The surface this binder covers is a largely hydrophobic face of a TetR/AcrR family transcriptional regulator from Mesorhizobium. Proteins of this family typically bind DNA as dimers and release it when a small molecule docks. The face is built mostly from helices, rich in aromatic and small aliphatic side chains, with charged residues scattered among them and a short loop at one edge. The binder is a minibinder of 63 residues: two helices joined by a flexible, charged linker.

Target sequence: MRVALELMTEKGFLSTGIEEVLSRSEVPRGSFYYYFPSKEAFGLEAIDAYDAFFANKIEKFLGNQRRSTIERIVAFMDDAEHGMSKYEFRRGCLVGNLGQEMGALPGSFRTKLVAVLQGWERRFAVCIADGQLRNEISDHLDPERLARLFWTGWEGAVLRAKLESNPQPLHIFGDAFLEILKAR

Starting binder sequence: EDDEDDLAIGVRQVFAKKKKKFKKKNKSDSDSDSDSDSDSEEELEEMFEEIEDAFMSLIIFLQ

Predicted starting complex, target first:
């Protein structure tokens, strides 16, 4: 108990997770460091890999020009609910989970996570702006501010859905956000 | 087929690039044209698989 508390106080959950994964691997440490100059680099590349995967998913749904803007955003939210339900809400968003460790994160991780979230917001803002040009959603609100609102609320909803083991937080936020998009 | 499969494909692509870069660097550094390539390559491949598995495990753990 005391040793685990000291590790979390000094190194944080992410750093301890990296060390645990590496200690359980059978890779010689010298060979590992040839590919990853540090444990920090290893963790940063894991965030990049998750971002590449998740950005691709965002583009799959929000880039679907055959659907209305509302339908694209609904499809994205439905897919996320399905994915969480598949693992009985035991898994959430890697970026949101790490963002909650602000006090323990090295500055490089903080900078990376902010950049990742900003990229996801830009992708949503493009979709929202397109919906405004198509007269599918209200055009009196700034697409970038709406995208920021979406991700701020959606990450909170994912956190709650994981914590509460049910999809209702996703539905509550999703319905409210769609009402905002439709408001004249 | 599902999100974990798509993530695994992306991870394999990352490590394919690193493997290619590592082999190119070692070939450049080894101008003597060593004859230990077959055994070294098998050990290298096993090492890459272990690191790749650790990497995937970390991503799952953090979710």
């Amino acid at each position: 108990m005391r040793v685990a508390l000291e590790l979390m106080t000094e190194k944080g959950f992410l750093s301890t997770g990296i060390e645990e994964v590496l200690s359980r691997s059978e890779v010689p440490r010298g060979s590992f460091y040839y590919y990853f100059p540090s444990k920090e680099a290893f963790g940063l590349e894991a965030i990049d890999a998750y971002d590449a995967f998740f950005a691709n998913k965002i583009e799959k749904f929000l880039g679907n020009q055959r659907r209305s803007t509302i339908e694209r955003i609904v499809a994205f939210m439905d897919d996320a609910e399905h994915g969480m339900s598949k693992y009985e809400f035991r898994r959430g968003c890697l970026v949101g989970n790490l963002g909650q460790e602000m006090g323990a994160l090295p500055g490089s991780f903080r900078t990376k996570l902010v950049a990742v979230l900003q990229g996801w917001e830009r992708r949503f803002a493009v979709c929202i702006a397109d919906g405004q040009l198509r007269n599918e959603i209200s055009d009196h609100l700034d697409p970038e501010r709406l995208a920021r609102l979406f991700w701020t609320g959606w990450e909170g909803a994912v956190l709650r859905a994981k914590l509460e083991s049910n999809p209702q937080p996703l539905h509550i936020f999703g319905d409210a956000f769609l009402e905002i998009l439709k408001a004249r | 087929e599902d999100d974990e499969d798509d993530l695994a494909i992306g991870v394999r692509q990352v490590f394919a690039k690193k493997k290619k870069k590592f082999k190119k660097k070692n070939k450049s550094d080894s101008d003597s044209d060593s004859d230990s390539d077959s055994d070294s390559e098998e050990e290298l491949e096993e090492m890459f698989e272990e690191i790749e598995d650790a990497f995937m495990s970390l991503i799952i753990f953090l979710q």

Structures and outcomes here are computed, not measured: each verdict on binding reflects how a structure prediction model rated the interface, and whether any design really binds is unknown.

In the starting model, helix 1 of the binder runs past target residues F53, Y87 and R91 at one end and Y34, Y35 and F36 at the other. Helix 2 lays a hydrophobic stripe, including I51, F55, L58, I59 and L62, against target residues such as V27, F42, A46 and L94. The baseline is always the best design so far, and each mutant is compared with it.

Should I expect K18T, on the binder's helix 1, to leave binding to the target intact, or change it?

Prediction: Change it, for the worse. In the baseline, K18 lies against target residues Y35 and F36 and forms a salt bridge with E45. The model does not place T18 with confidence, so no new contacts can be read. Threonine is short and uncharged, so the loss of the charge partner for E45 probably contributes. The baseline keeps K18.

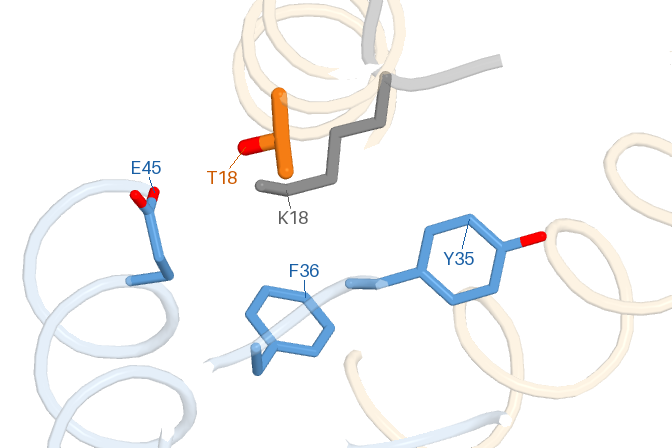
Close-up of K18T, with the old side chain in gray, the new one in orange and target residues Y35, F36 and E45 in blue. Each close-up shows one of several predicted models, with close polar atoms joined by dashes; only those that persist from model to model count as bonds in the text.

Would the I60Q mutant, altered near the end of helix 2, bind the target less well than the baseline?

Prediction: No, about as well. I60 sits at the rim of the interface, where it makes only slight contact with the target's R91, and Q60 does much the same. Swapping a hydrophobic side chain for a polar one probably costs little here because so little of it is engaged. The baseline is unchanged.

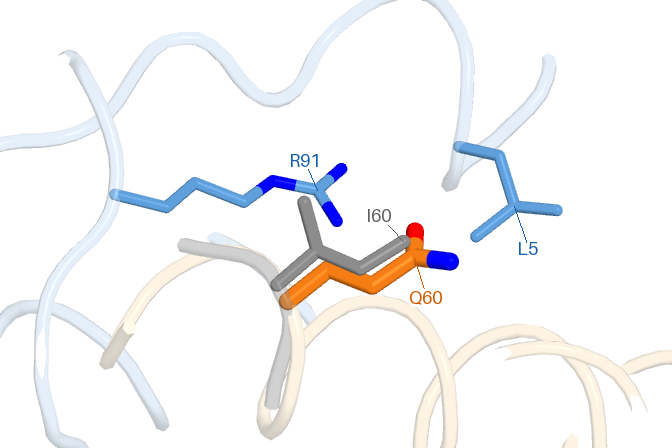
Close-up of I60Q, with target residues L5 and R91.

Is the F61Q mutant, also altered near the end of helix 2, expected to keep, gain or lose binding to the target?

Prediction: Likely to keep it. F61 rests against the target's F13 and G17. Q61 gives up that firm contact and only grazes G17, E20, V21 and R24. Losing an aromatic ring from a hydrophobic contact might be expected to hurt, and the contacts do not explain why it makes no difference; perhaps the looser polar surroundings compensate. F61 stays in the baseline.

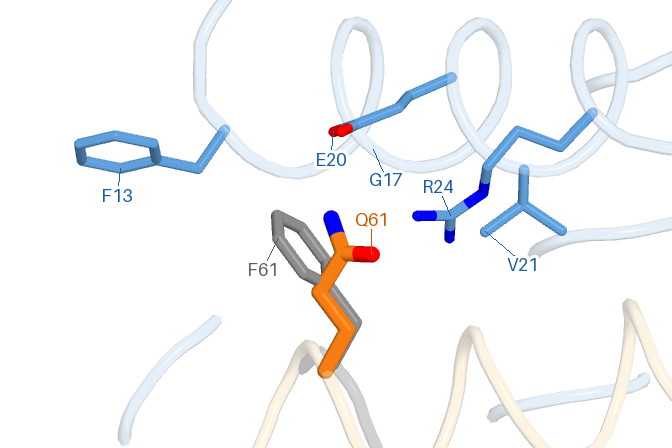
Close-up of F61Q, with target residues F13, G17, E20, V21 and R24.

How should the K25R mutant, changed toward the end of helix 1, be ranked against the baseline in binding the target?

Prediction: Level with the baseline. K25 lies against the target's Y34 and hydrogen-bonds to it. R25 keeps the positive charge but loses the hydrogen bond, leaving only a loose contact with the same tyrosine. The interface seems not to depend much on that one bond. The baseline retains K25.

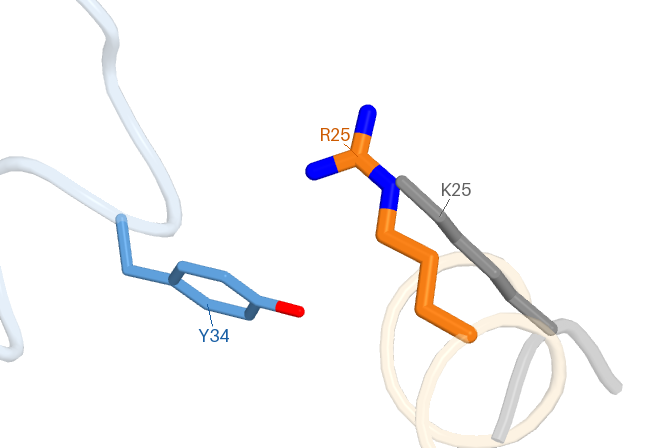
Close-up of K25R, with target residue Y34.

What's the likely effect of F55W, in the middle of helix 2?

Prediction: Likely a loss in binding. F55 is one of the most buried-looking contacts in the baseline, touching F36, F42, E45, A46 and A49 of the target. The model is unsure where W55 goes, so its contacts cannot be compared. Tryptophan is larger than phenylalanine, and a likely reason for the loss is that this crowded spot has no room for the extra bulk. F55 remains.

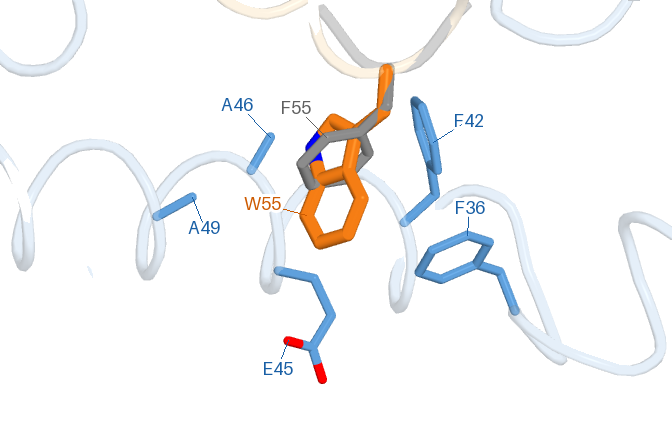
Close-up of F55W, with target residues F36, F42, E45, A46 and A49.

Imagine a version of this binder that differs from the baseline only by L44Y, at the start of helix 2. How would its affinity for the target compare?

Prediction: Comparable affinity, roughly unchanged. L44 has no steady contact with the target in the baseline, and Y44 manages only a glancing one with Y35. The larger aromatic side chain reaches toward the target without finding a firm hold, which fits the lack of any real change. L44 stays.

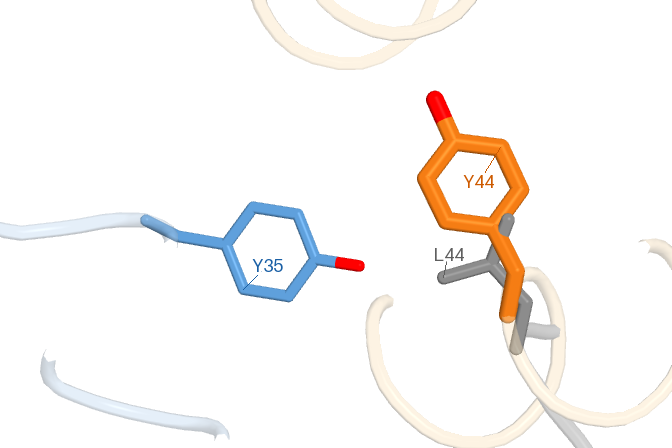
Close-up of L44Y, with target residue Y35.

Should I expect I51L, on the inner face of helix 2, to leave binding to the target intact, or change it?

Prediction: Change it, for the better. I51 touches V27, Y35 and F36 of the target. L51 keeps V27 and Y35, exchanges F36 for F32, and is accompanied by a new contact between the binder's M47 and V27. One contact disappears, between the binder's L58 and the target's V21. The two side chains are equally hydrophobic and differ only in where they branch, so the gain probably comes from a better fit among the aromatic residues. L51 joins the baseline.

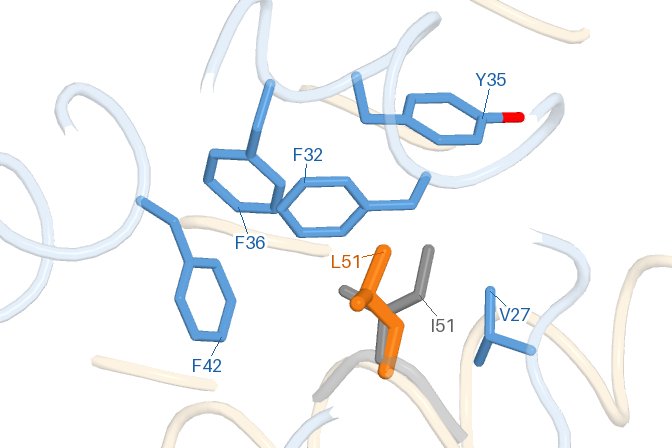
Close-up of I51L, with target residues V27, F32, Y35, F36 and F42.

Would the K18R mutant, which revisits the helix 1 lysine, bind the target less well than the baseline?

Prediction: Yes, less well. In the current baseline, the K18 side chain hydrogen-bonds to the backbone of the target's Y35, lies against Y35 and F36, and pairs with E45. R18 keeps F36 and the salt bridge but loses both contacts with Y35, while the binder's L44 picks up a contact with that tyrosine. A positive charge opposite E45 is evidently not enough by itself; the lost hold on Y35 may account for the drop. K18 stays for now.

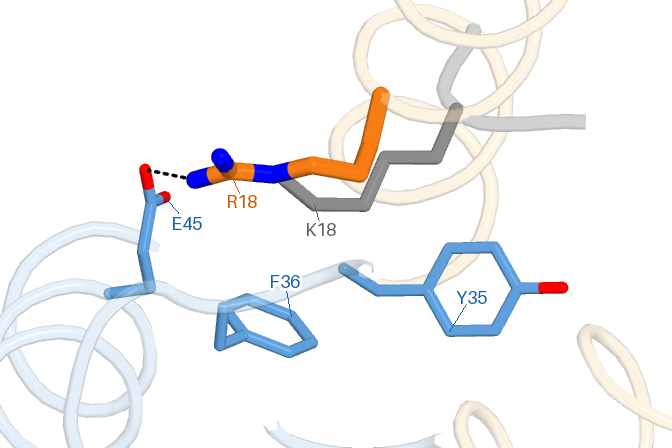
Close-up of K18R, with target residues Y35, F36 and E45.

Is the I59V mutant, altered on helix 2, expected to keep, gain or lose binding to the target?

Prediction: Likely to lose binding. I59 touches both A46 and L94 of the target, whereas V59 touches only A46. Valine is one carbon smaller than isoleucine, and that missing carbon probably explains why the side chain no longer reaches L94. The baseline keeps I59.

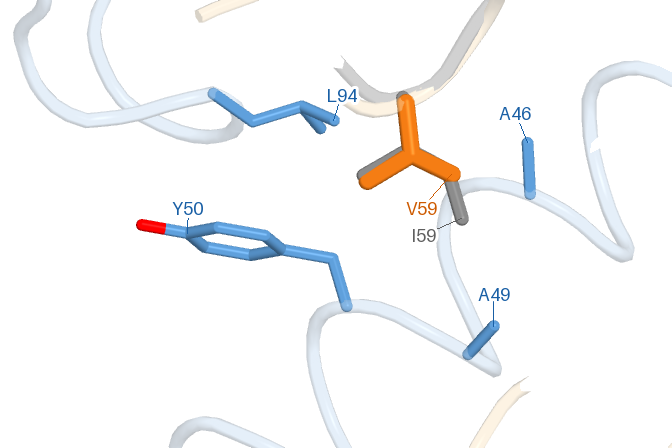
Close-up of I59V, with target residues A46, A49, Y50 and L94.

How should the F22L/Q63R mutant, with one substitution on helix 1 and one at the binder's final residue, be ranked against the baseline in binding the target?

Prediction: Below the baseline. F22 lies against the target's Y34 and Y35. Q63 touches Y50, R91 and L94, and its backbone hydrogen-bonds to G92, N97 and K162. Neither L22 nor R63 is placed with confidence. F22L removes an aromatic ring from an aromatic patch, and Q63R brings a positive charge close to the target's R91 and K162; either could do harm, but with both made together the loss cannot be assigned. Neither is carried forward.

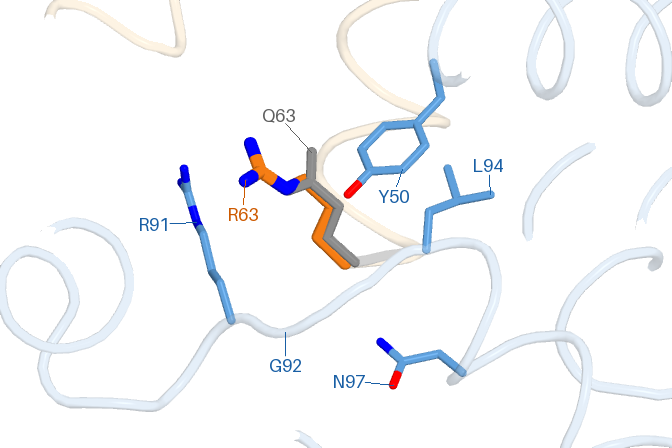
Close-up of Q63R, with target residues Y50, R91, G92, L94 and N97.

What's the likely effect of F61M, at the helix 2 position where glutamine was tried earlier?

Prediction: Likely a gain in binding. M61 touches the same target residues as F61, namely F13 and G17, so its own contacts do not explain the improvement. What does change is nearby: the binder's L58 regains a contact with V21. Methionine is hydrophobic but more flexible than phenylalanine, and it may let its neighbors settle more closely. M61 enters the baseline alongside L51.

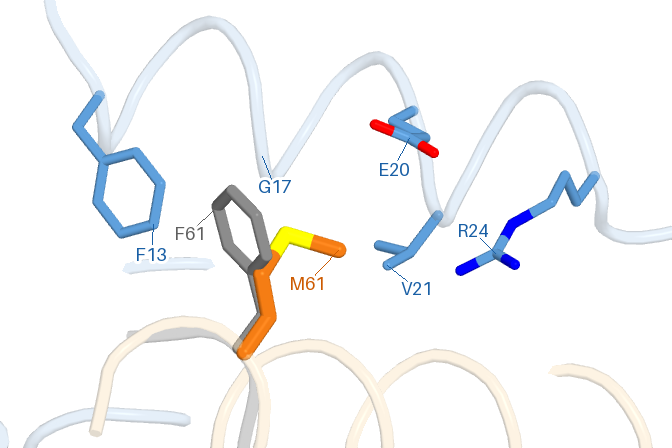
Close-up of F61M, with target residues F13, G17, E20, V21 and R24.

Imagine a version of this binder that differs from the baseline only by F55M, at the helix 2 position where tryptophan was tried. How would its affinity for the target compare?

Prediction: Higher affinity than the baseline. M55 itself touches less of the target than F55 did, keeping F42, E45 and A46 but giving up F36 and A49. Helix 1 of the binder makes up for it: L7 now reaches Y50, and V14 reaches E45 and A49. There are costs elsewhere, as E1 loses a salt bridge with K60, A54 loses V21 and L62 loses L98. The narrower, flexible side chain probably relieves crowding, which agrees with the poor showing of tryptophan. M55 is carried forward.

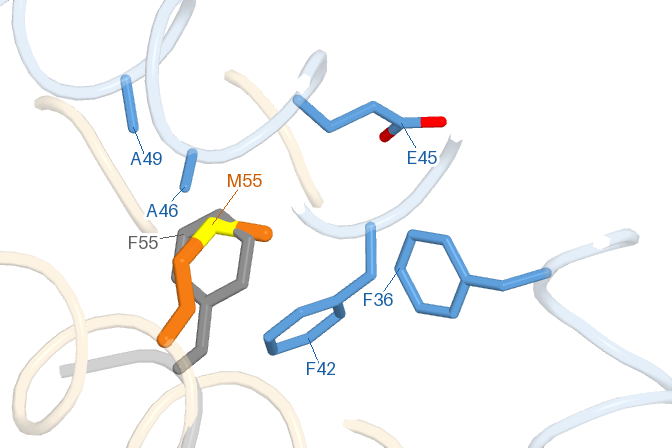
Close-up of F55M, with target residues F36, F42, E45, A46 and A49.

Should I expect F15L/K18R, a pair of substitutions on helix 1, to leave binding to the target intact, or change it?

Prediction: Change it, for the better. L15 touches the target's F36, just as F15 did. R18 reproduces everything K18 was doing: the side-chain hydrogen bond to the backbone of Y35, the contact with F36 and the salt bridge with E45. The listed contacts therefore do not explain the gain. K18R alone scored worse on an earlier baseline, where it lost its hold on Y35; here it keeps the hydrogen bond. The smaller L15 may make room for the arginine, but F15L is not tested alone, and the baseline has also changed at positions 55 and 61. Both substitutions are carried forward.

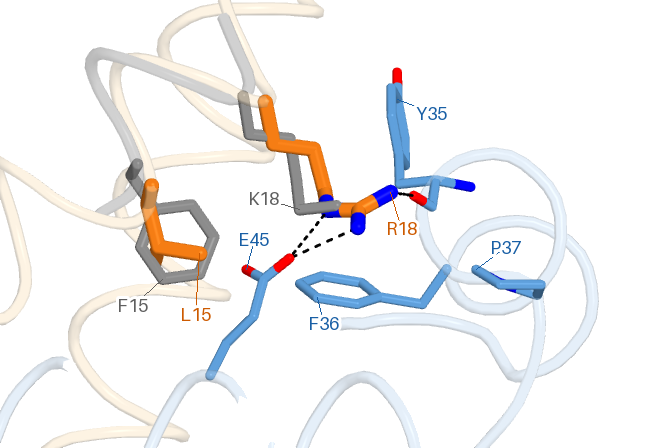
Close-up of K18R and F15L, with target residues Y35, F36, P37 and E45.

Would the G10A/D53T mutant, with one substitution on each helix, bind the target less well than the baseline?

Prediction: No, about as well. G10 only skims A49 and A52 of the target, while A10 gains a contact with F53. Against that, the neighboring V11 of the binder loses its contact with A49. Position 53 has no steady contact with the target before or after. One small contact gained and one lost may simply cancel, though the pair cannot be separated. The baseline keeps G10 and D53.

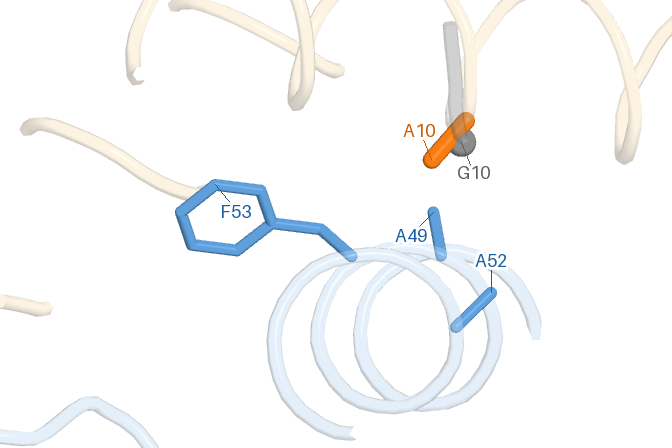
Close-up of G10A, with target residues A49, A52 and F53.

Is the I60Q mutant, now made in the improved baseline, expected to keep, gain or lose binding to the target?

Prediction: Likely to keep it. I60 now sits more firmly against the target's R91 than it did in the starting design, and Q60 makes the same contact. The outcome repeats the earlier one, which suggests that this edge position accepts either a hydrophobic or a polar side chain. I60 stays.

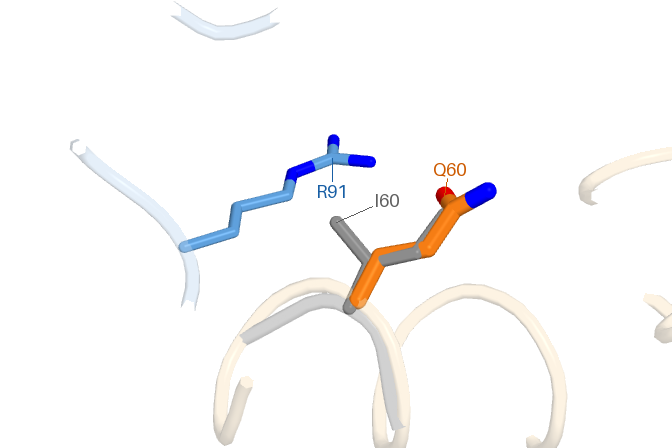
Close-up of I60Q, with target residue R91.

How should the E4N mutant, changed near the start of helix 1, be ranked against the baseline in binding the target?

Prediction: Level with the baseline. E4 hydrogen-bonds to the target's Y87 and forms a salt bridge with R91. N4 has no charge, so the salt bridge goes, but it hydrogen-bonds to both residues. Those polar contacts are probably enough to offset the lost charge pairing. The baseline keeps E4.

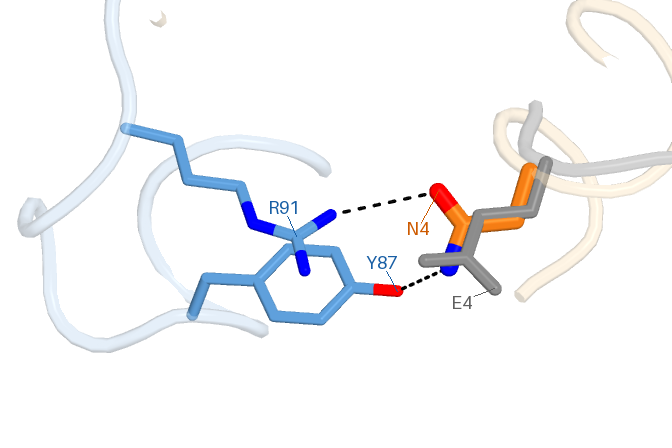
Close-up of E4N, with target residues Y87 and R91.

What's the likely effect of L7Y/L51V, with one substitution on each helix?

Prediction: Likely a loss in binding. Y7 touches Y50 and F53 of the target, as L7 did. V51 keeps V27 and F36 but loses F32 and Y35, which fits its smaller size. Other contacts shift too: the binder's D3 lets go of F53 and I59 of A46, while L62 gains L98 and Q63 gains Y50. The shortened side chain at 51 is a plausible cause, but the two substitutions are not separated. Neither is adopted.

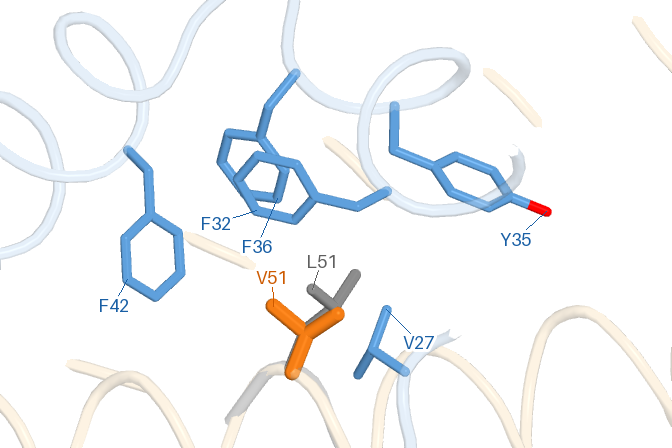
Close-up of L51V, with target residues V27, F32, Y35, F36 and F42.

The best design overall is therefore the baseline carrying F15L, K18R, I51L, F55M and F61M. Its predicted improvement over the starting design is large, and its modelled interface is confident.

Final binder sequence: EDDEDDLAIGVRQVLAKRKKKFKKKNKSDSDSDSDSDSDSEEELEEMFEELEDAMMSLIIMLQ

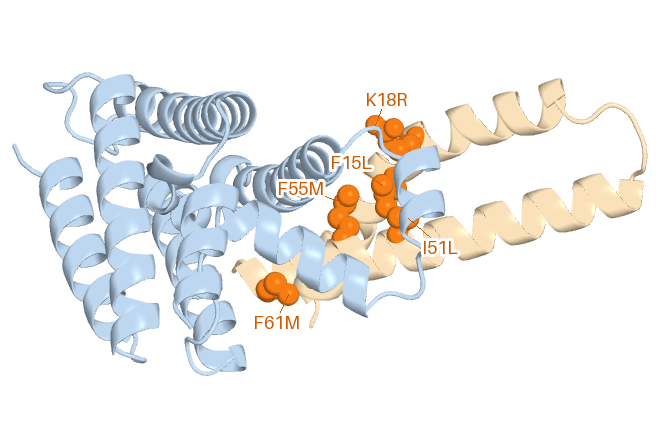
The whole final complex, with the target in pale blue, the binder in pale orange and the side chains that differ from the start shown as orange spheres.

What, then, does this target want from a binder? The predictions favor a hydrophobic stripe along helix 2, with each side chain matched in size to its site. Position 51 favors leucine over isoleucine among V27, F32, Y35 and F36, and valine looks too small, though it was tried only alongside another change. Position 55, facing F42, E45 and A46, favors slim, flexible methionine over phenylalanine and does poorly with tryptophan. Position 59 needs isoleucine's full length to reach L94 as well as A46. Position 61 favors methionine near G17 and V21, yet tolerates glutamine in place of phenylalanine.

On helix 1, position 18 calls for a long, positively charged side chain that can pair with E45 and also hold on to Y35. Lysine serves in the original setting, while arginine is favored only together with leucine at 15, so those two are best considered as a pair. Position 4 needs a polar partner for Y87 and R91, but not necessarily a charged one. The edge positions 25, 44 and 60 are forgiving and offer little to gain from the changes tried.

The predictions advise against shortening the side chain at 18 or 59 and against adding bulk at 55. They also urge caution about changing F22 and Q63 together, since that pair fares worse and the fault cannot be traced to either one.